A lysine on a loop of the target stood out at this site, its positive charge set beside a strand surface rich in tyrosines. The target was a DUF3127 domain-containing protein from Prevotella, possibly just one domain of it, and the binder was a nanobody.

Target sequence: MNNIFKITGLGEIRQYTNQKGITSHCRDIQLQQLGGKFADRFTSTLFDAEAERELEVGALVAAQLYFYTTEYNDKVFQNVSISEIQTIN

Starting nanobody: QVKLEESGGGLVQAGGSLRLSCAASGSLRGFLDVGWFRQAPGKEREFVADIKITSGSTYYADSVKGRFTIYRDNYKNTVYLQMNSLKPEDTAVYYCNADYYGVPPAYWGQGTQVTVSS

Here is the predicted structure of the unmutated complex.
């Protein structure tokens, strides 16, 4: 999904160490499509340079979202990744 | 279920180059990172390189920095390892590995042999 979103939430920059022992920076983000307070909302995580980008709640971004599922312990999880994100203005 | 297939291994002279490919049977965009490990006979599997799929950030073992470059082609669902200035010490089976964010298990390919002759 390529669209324009409003940032509605931002977490603190934190560290994440993967199963390979590689540590990176990450930051949780919440996005809402344009179209008012009932427009669809999404949550995801930014990594490294994207997590450290100057972003603020209320700003508009152009972003590419990818939706996928994972399975663990017979439970299916719906996931969203952000492959590209850029501020508008 | 996504599967990983390595290719591009072979026999090469010291100082030469090879490019390994790790092709995914599905989209790479779901993975947090894809990387390479290698295992020489009688040794433990060791980390070589990794790329974060969304950010493009790259990570290298000290032994390969400046000689190896990892990069992705999201259109082809493939991660590449360009190996330059190869040494006999680089001889190993090279394995592709992929992880999702926060969810085990990791995914492994079957491996591709790289042999560097002196």
């Amino acid at each position: 999904m390529n669209n324009i979103f409003k940032i509605t939430g931002l977490g603190e920059i934190r560290q994440y160490t993967n199963q390979k022992g590689i540590t990176s920076h990450c930051r949780d983000i919440q996005l809402q499509q344009l179209g008012g307070k009932f427009a669809d909302r999404f949550t995801s995580t930014l990594f490294d340079a994207e997590a450290e980008r100057e972003l603020e709640v209320g700003a508009l971004v152009a972003a590419q979202l990818y939706f996928y599922t994972t399975e663990y312990n017979d439970k299916v999880f719906q996931n969203v990744s952000i492959s590209e994100i850029q501020t508008i203005n | 279920q996504v599967k990983l297939e390595e290719s591009g291994g072979g026999l090469v002279q010291a100082g030469g180059s090879l490019r390994l490919s790790c092709a995914a049977s599905g989209s790479l965009r779901g993975f947090l990172d894809v990387g390479w490990f290698r295992q020489a006979p009688g040794k433990e599997r060791e980390f070589v390189a990794d790329i974060k799929i969304t950010s493009g950030s790259t990570y290298y073992a000290d032994s390969v920095k400046g000689r190896f470059t990892i990069y992705r082609d999201n259109y082809k669902n493939t991660v590449y390892l360009q190996m330059n200035s190869l040494k006999p010490e680089d001889t190993a089976v090279y394995y592709c590995n992929a992880d999702y964010y926060g969810v085990p298990p990791a995914y492994w390919g079957q491996g591709t042999q790289v042999t560097v002759s002196s």

Residues are numbered sequentially along each chain, without an antibody numbering scheme. All structures and outcomes here were computed with a structural model, so they are plausible predictions that remain unverified by measurement.

At the start, that lysine, K20, formed salt bridges with the binder's D33, D50 and D99. Each trial was compared with the parent sequence, meaning the best design up to that point.

## Trial 1: position 101

The first mutation was Y to D at position 101 in CDR3. The tyrosine had hydrogen-bonded to the target's R14 and packed against Y16, T45 and F47. With aspartate, the complex was predicted to be less stable, and the parent stayed.

The model found no reliable binding arrangement. Aspartate might have complemented the charge of R14, but it was probably too short and polar to replace a ring among aromatic neighbors.

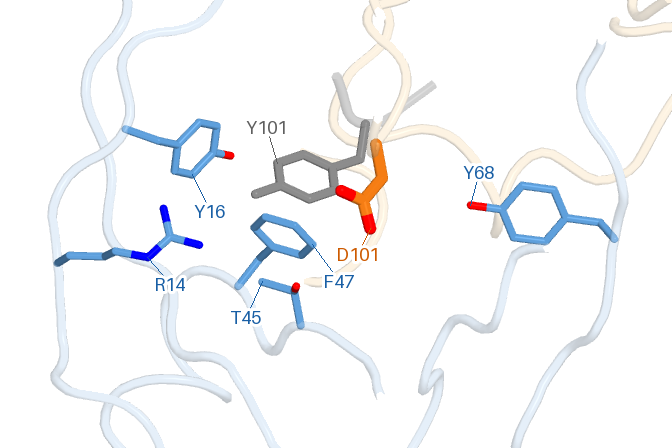
Y to D at position 101 near R14, Y16, T45 and F47, with the old side chain gray, the new one orange and target residues blue. Here and below, any dashes link polar atoms that lie close in one sampled model; only those that persist from model to model count as bonds in the text.

## Trial 2: position 29

In CDR1, R to V at position 29 replaced an arginine lying against the target's Y66. Predicted affinity showed no real departure from the parent, which was retained.

Valine still touched Y66, its backbone hydrogen-bonded to the target's S81, and the binder's D50 gained packing against K20. The arginine's charge seemed dispensable in this setting.

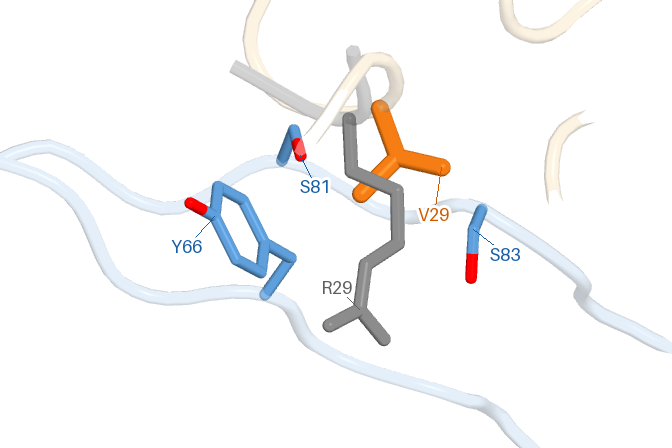
R to V at position 29, with the target's Y66, S81 and S83.

## Trial 3: positions 29, 35 and 99

This trial combined R to M at position 29, G to Q at position 35 and D to N at position 99. R29 had rested on the target's Y66, G35 had grazed K20, and D99 had paired with that lysine's charge. The variant lost a great deal of predicted affinity and was dropped.

It could not be placed with confidence. Crowding near K20 and the removal of a charge were both possible causes, but no mutation was isolated.

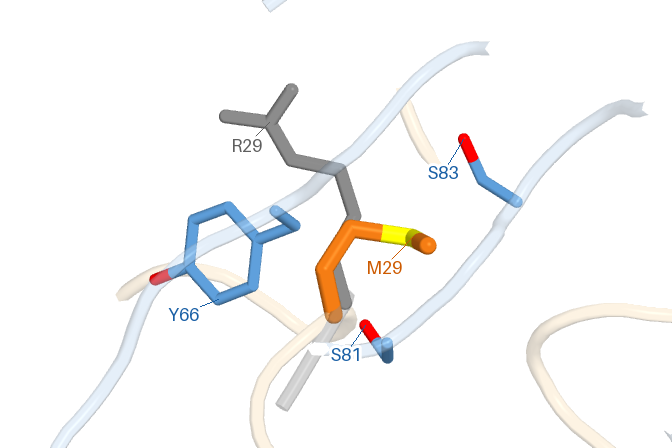
R to M at position 29, laid onto the parent's pose, with the target's Y66, S81 and S83.

## Trial 4: position 57

S to G at position 57 removed a CDR2 side chain that only brushed the target's D48. The modelled complex was about as stable as before, so the parent stayed.

Glycine made no lasting contact, suggesting that the serine had contributed little.

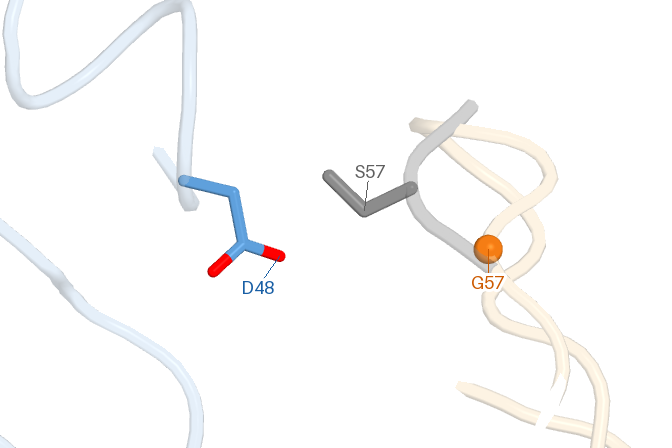
S to G at position 57, with the target's D48.

## Trial 5: positions 33, 98 and 102

The mutations were D to N at position 33, A to W at position 98 and G to W at position 102. D33 had formed a hydrogen bond with the target's N18 and a salt bridge with K20. A98 had lightly touched K20, and the backbone of G102 had bonded to Y16. Predicted affinity declined, and the variant was set aside.

No dependable pose emerged. Tryptophans may have overfilled spaces suited to small residues, or the lost charge may have mattered.

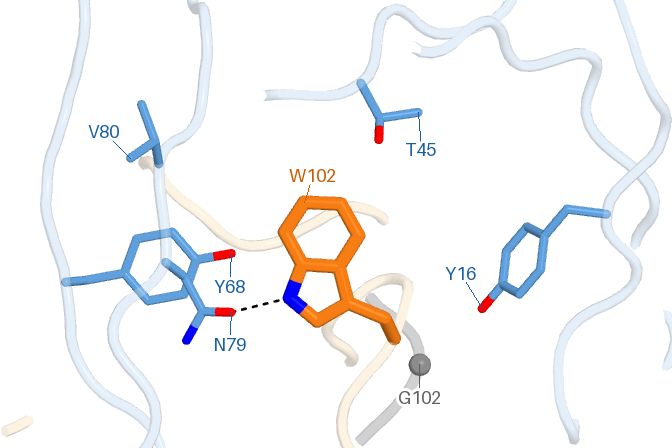
G to W at position 102, with the target's Y16, T45 and Y68.

## Trial 6: position 59

Y to H at position 59 changed a CDR2 residue that packed on the target's I22 and hydrogen-bonded to D48. The variant roughly kept its predicted affinity and did not displace the parent.

Histidine preserved the packing but lost the hydrogen bond, while the binder's V103 picked up the target's T70. The bond to D48 therefore appeared expendable.

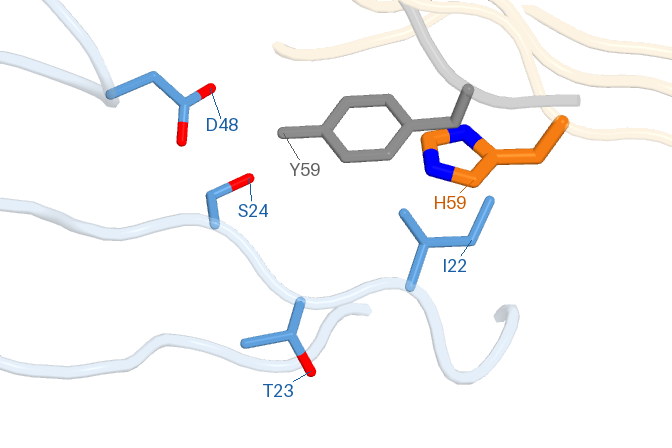
Y to H at position 59, with the target's I22 and D48.

## Trial 7: position 32

L to F at position 32 enlarged a CDR1 residue sitting against the target's Y16 and F47. With this mutation, the complex was predicted to be far more stable, and the variant became the parent sequence.

Phenylalanine kept those neighbors and also reached N18, I22 and S24, while the binder's K52 settled against I22. The broad, flat ring probably filled a space that leucine had only partly occupied.

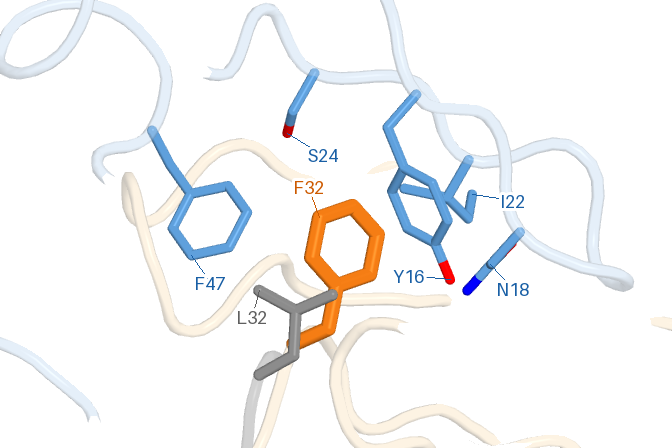
L to F at position 32, with the target's Y16, N18, I22, S24 and F47.

## Trial 8: position 106

A to I at position 106 altered a CDR3 residue with no consistent target contact. Predicted affinity improved over the parent, and the mutation was carried forward.

Isoleucine packed against the target's Q19 and K20, and the backbone of the binder's P104 bonded to Q19. The binder's N97 stopped packing on K20, and G102 lost its bond to Y16. Long polar side chains have nonpolar stems, and covering these probably outweighed the losses.

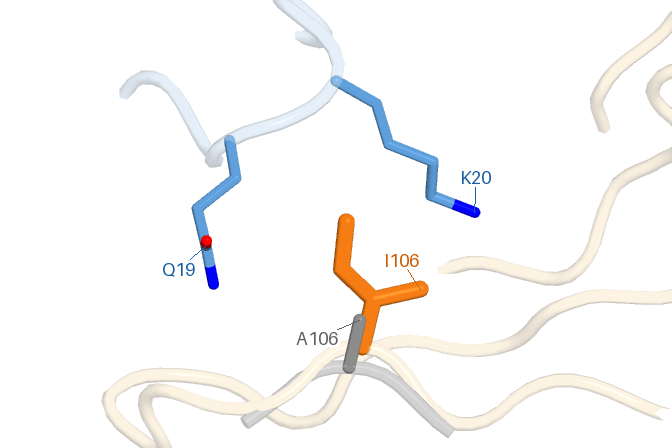
A to I at position 106, with the target's Q19 and K20.

## Trial 9: positions 57, 99 and 105

This trial joined S to N at position 57, D to T at position 99 and P to I at position 105. In the current parent, S57 had no stable partner, D99 hydrogen-bonded to the target's N18, and P105 lay on Y72. The variant gained predicted affinity and became the parent, with all three mutations.

N57 remained uninvolved, T99 kept the N18 bond while adding packing on K20, and I105 stayed on Y72. Elsewhere, the binder's S55 bonded to D48, G102 regained Y16, and Y107 bonded to the backbone of E71, although P104 lost its bond to Q19. CDR3 may have seated better, but no single mutation could be credited.

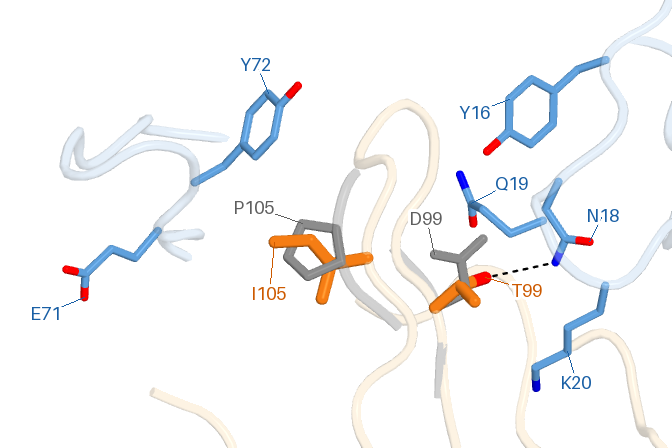
D to T at position 99 and P to I at position 105, with the target's N18, K20 and Y72.

## Trial 10: position 101

Y to F at position 101 removed the hydroxyl from the residue that bonded to the target's R14 and packed on Y16, T45 and F47. The complex was expected to be about as stable as before, and tyrosine was retained.

Phenylalanine kept the packing and added the target's C26. The R14 bond disappeared, as did those made by the binder's S55 and Y107. Together with the aspartate result, this suggested that the ring mattered more than the hydroxyl.

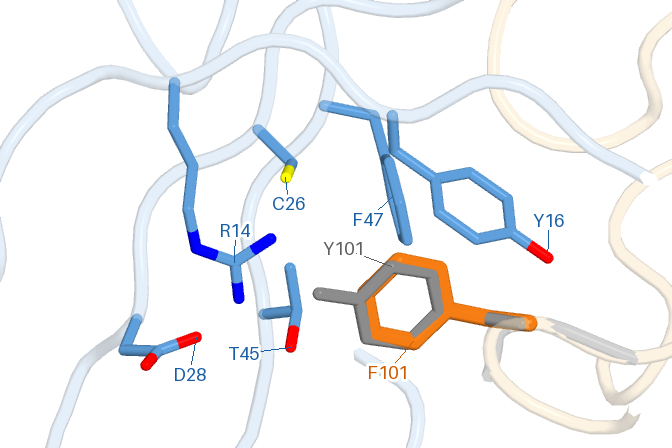
Y to F at position 101, with the target's R14, Y16, C26, T45 and F47.

## Trial 11: position 100

Next came Y to F at position 100, where tyrosine rested on the target's Y68 and T70. Computed affinity stayed level with the parent, which was kept.

Phenylalanine held both contacts, so the hydroxyl seemed unnecessary here too. The binder's S55 lost its bond to D48 and I105 left Y72, at no evident net cost.

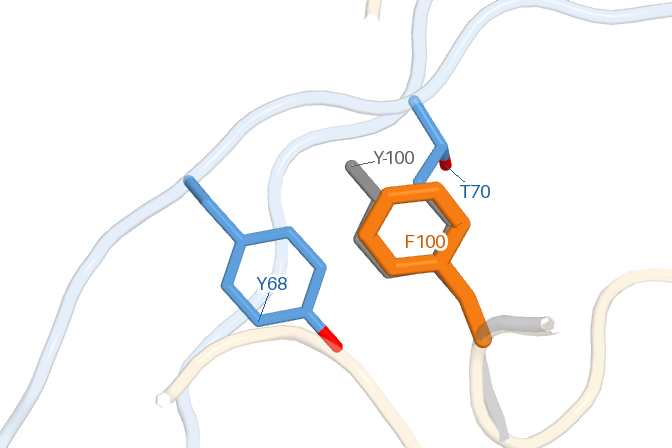
Y to F at position 100, with the target's Y68 and T70.

## Trial 12: positions 29, 54 and 101

The mutations were R to L at position 29, T to I at position 54 and Y to F at position 101. R29 now both packed on the target's Y66 and bonded through its backbone to S81. T54 touched F47, and Y101 held R14, Y16, T45 and F47. The variant suffered a large loss of predicted affinity and was discarded.

Its placement was uncertain. Since F101 alone had been tolerated, suspicion fell on the other mutations or on their combination.

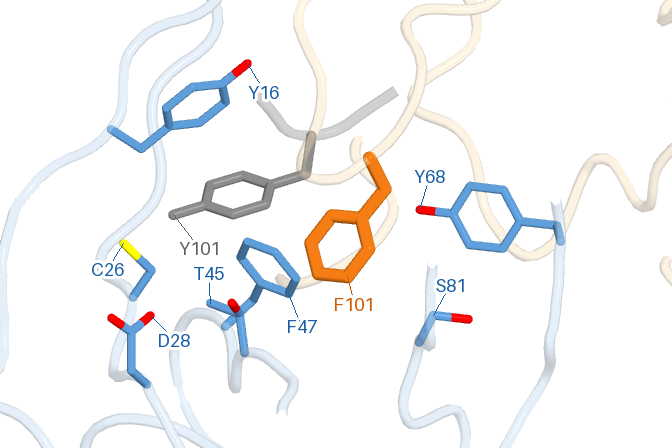
Y to F at position 101, laid onto the parent's pose, with the target's Y16, T45 and F47.

## Trial 13: positions 55, 99 and 100

This trial made S to H at position 55, T to H at position 99 and Y to Q at position 100. S55 had bonded to and packed on the target's D48, T99 had engaged N18 and K20, and Y100 had covered Y68 and T70. The modelled complex was far less stable, and the parent stayed.

H55 packed on F47 and D48 and bonded to the F47 backbone. H99 packed on Y16 and N18 but gave up the N18 bond and K20, and Q100 kept only T70. The binder's G30 lost its bond to Y68 and T54 left F47, while P104 regained Q19. Weaker contact with Y68 and K20 was a plausible cause, though the mutations were not separated.

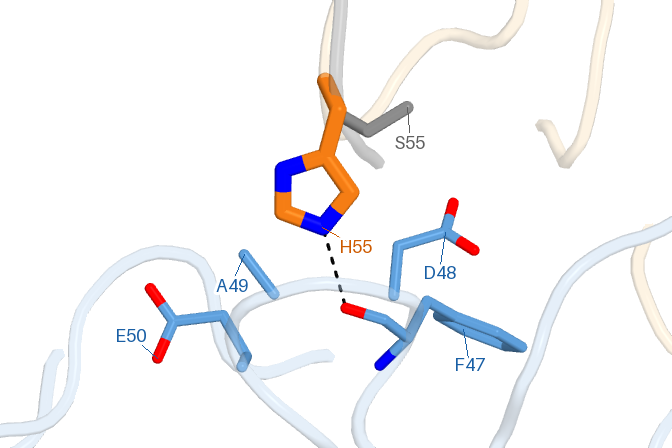
S to H at position 55, with the target's F47 and D48.

## Trial 14: position 29

R to L at position 29 was made alone, replacing the arginine that touched the target's Y66 and bonded through its backbone to S81. Predicted affinity fell far below the parent's, and arginine was kept.

The model could not settle on a pose, so this mutation could have accounted for the loss in trial 12. The contacts did not explain why leucine fared so poorly when valine had been tolerated, though valine was tried in an earlier parent.

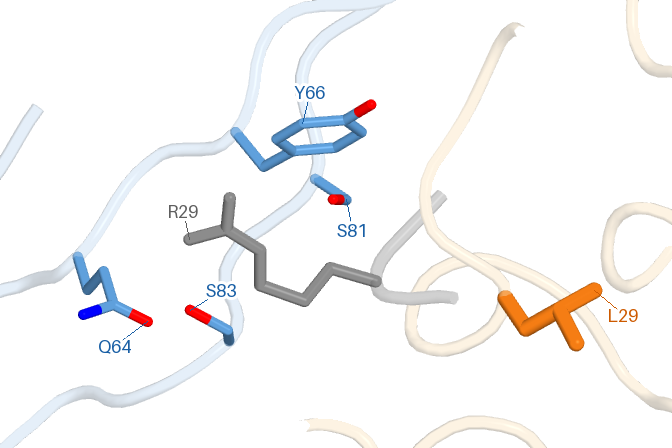
R to L at position 29, laid onto the parent's pose, with the target's Y66 and S81.

## Trial 15: position 27

S to Y at position 27 enlarged a CDR1 residue in contact with the target's Y66. The variant lost predicted affinity and was not adopted.

Tyrosine still packed on Y66 but found no further partner. The contacts left the decline unexplained.

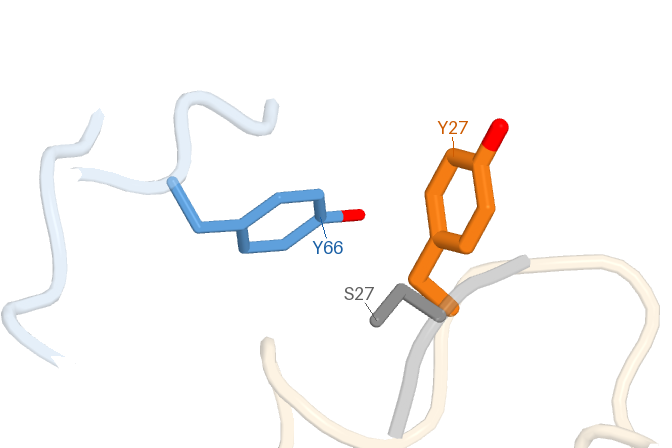
S to Y at position 27, with the target's Y66.

## Trial 16: positions 27, 30 and 55

The mutations were S to M at position 27, G to W at position 30 and S to Y at position 55. S27 had touched the target's Y66, the G30 backbone had bonded to Y68, and S55 had bonded to and packed on D48. The complex was predicted to be less stable, and the parent stood.

M27 lost steady contact. W30 packed on Y68 and Y55 on F47 and D48, but neither kept its predecessor's hydrogen bond. The binder's R29 also lost its bond to S81, and T54 left F47. Together, the bulkier residues may have displaced the loops.

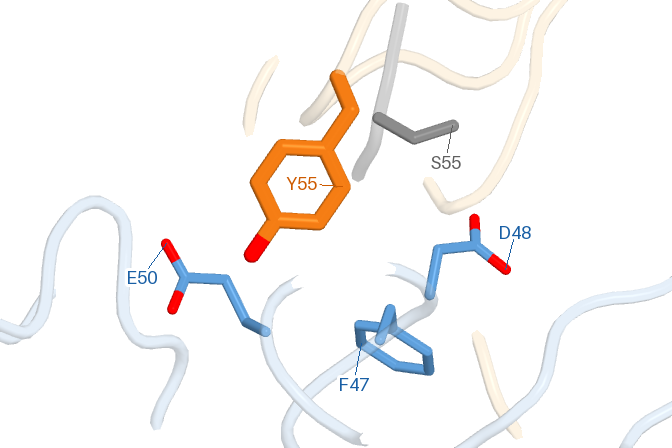
S to Y at position 55, with the target's F47 and D48.

## What this target wants from a binder

The best design came from trial 9 and carried F32, N57, T99, I105 and I106. It had a confidently modelled interface and was predicted to bind far better than the starting nanobody.

Final sequence: QVKLEESGGGLVQAGGSLRLSCAASGSLRGFFDVGWFRQAPGKEREFVADIKITSGNTYYADSVKGRFTIYRDNYKNTVYLQMNSLKPEDTAVYYCNATYYGVPIIYWGQGTQVTVSS

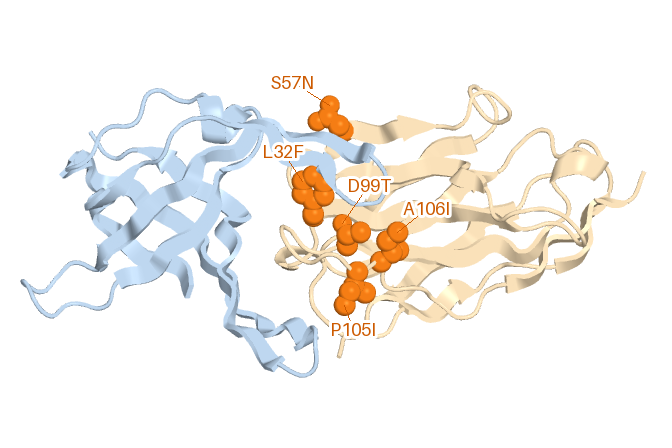
The final complex, with the target pale blue, the binder pale orange and side chains that differ from the start as orange spheres.

The predictions favored aromatic rings against the target's Y16 and F47: phenylalanine at binder position 32, and tyrosine or phenylalanine at 101. Either ring also suited position 100, over the target's Y68 and T70.

Around the target's K20, the favored design combined charge with nonpolar packing. The binder's D33 and D50 supplied salt bridges, N97 hydrogen-bonded, and T99 and I106 lay against the lysine, with I106 supported by a trial of its own. Binder residues 104 and 105 covered the target's Y72, while position 57 and the hydrogen bond from position 59 appeared to matter little.

The predictions argued against aspartate at binder position 101, leucine at 29 and tyrosine at 27. They also favored keeping positions 30, 35, 55, 98 and 102 small, although that evidence came only from combined mutations.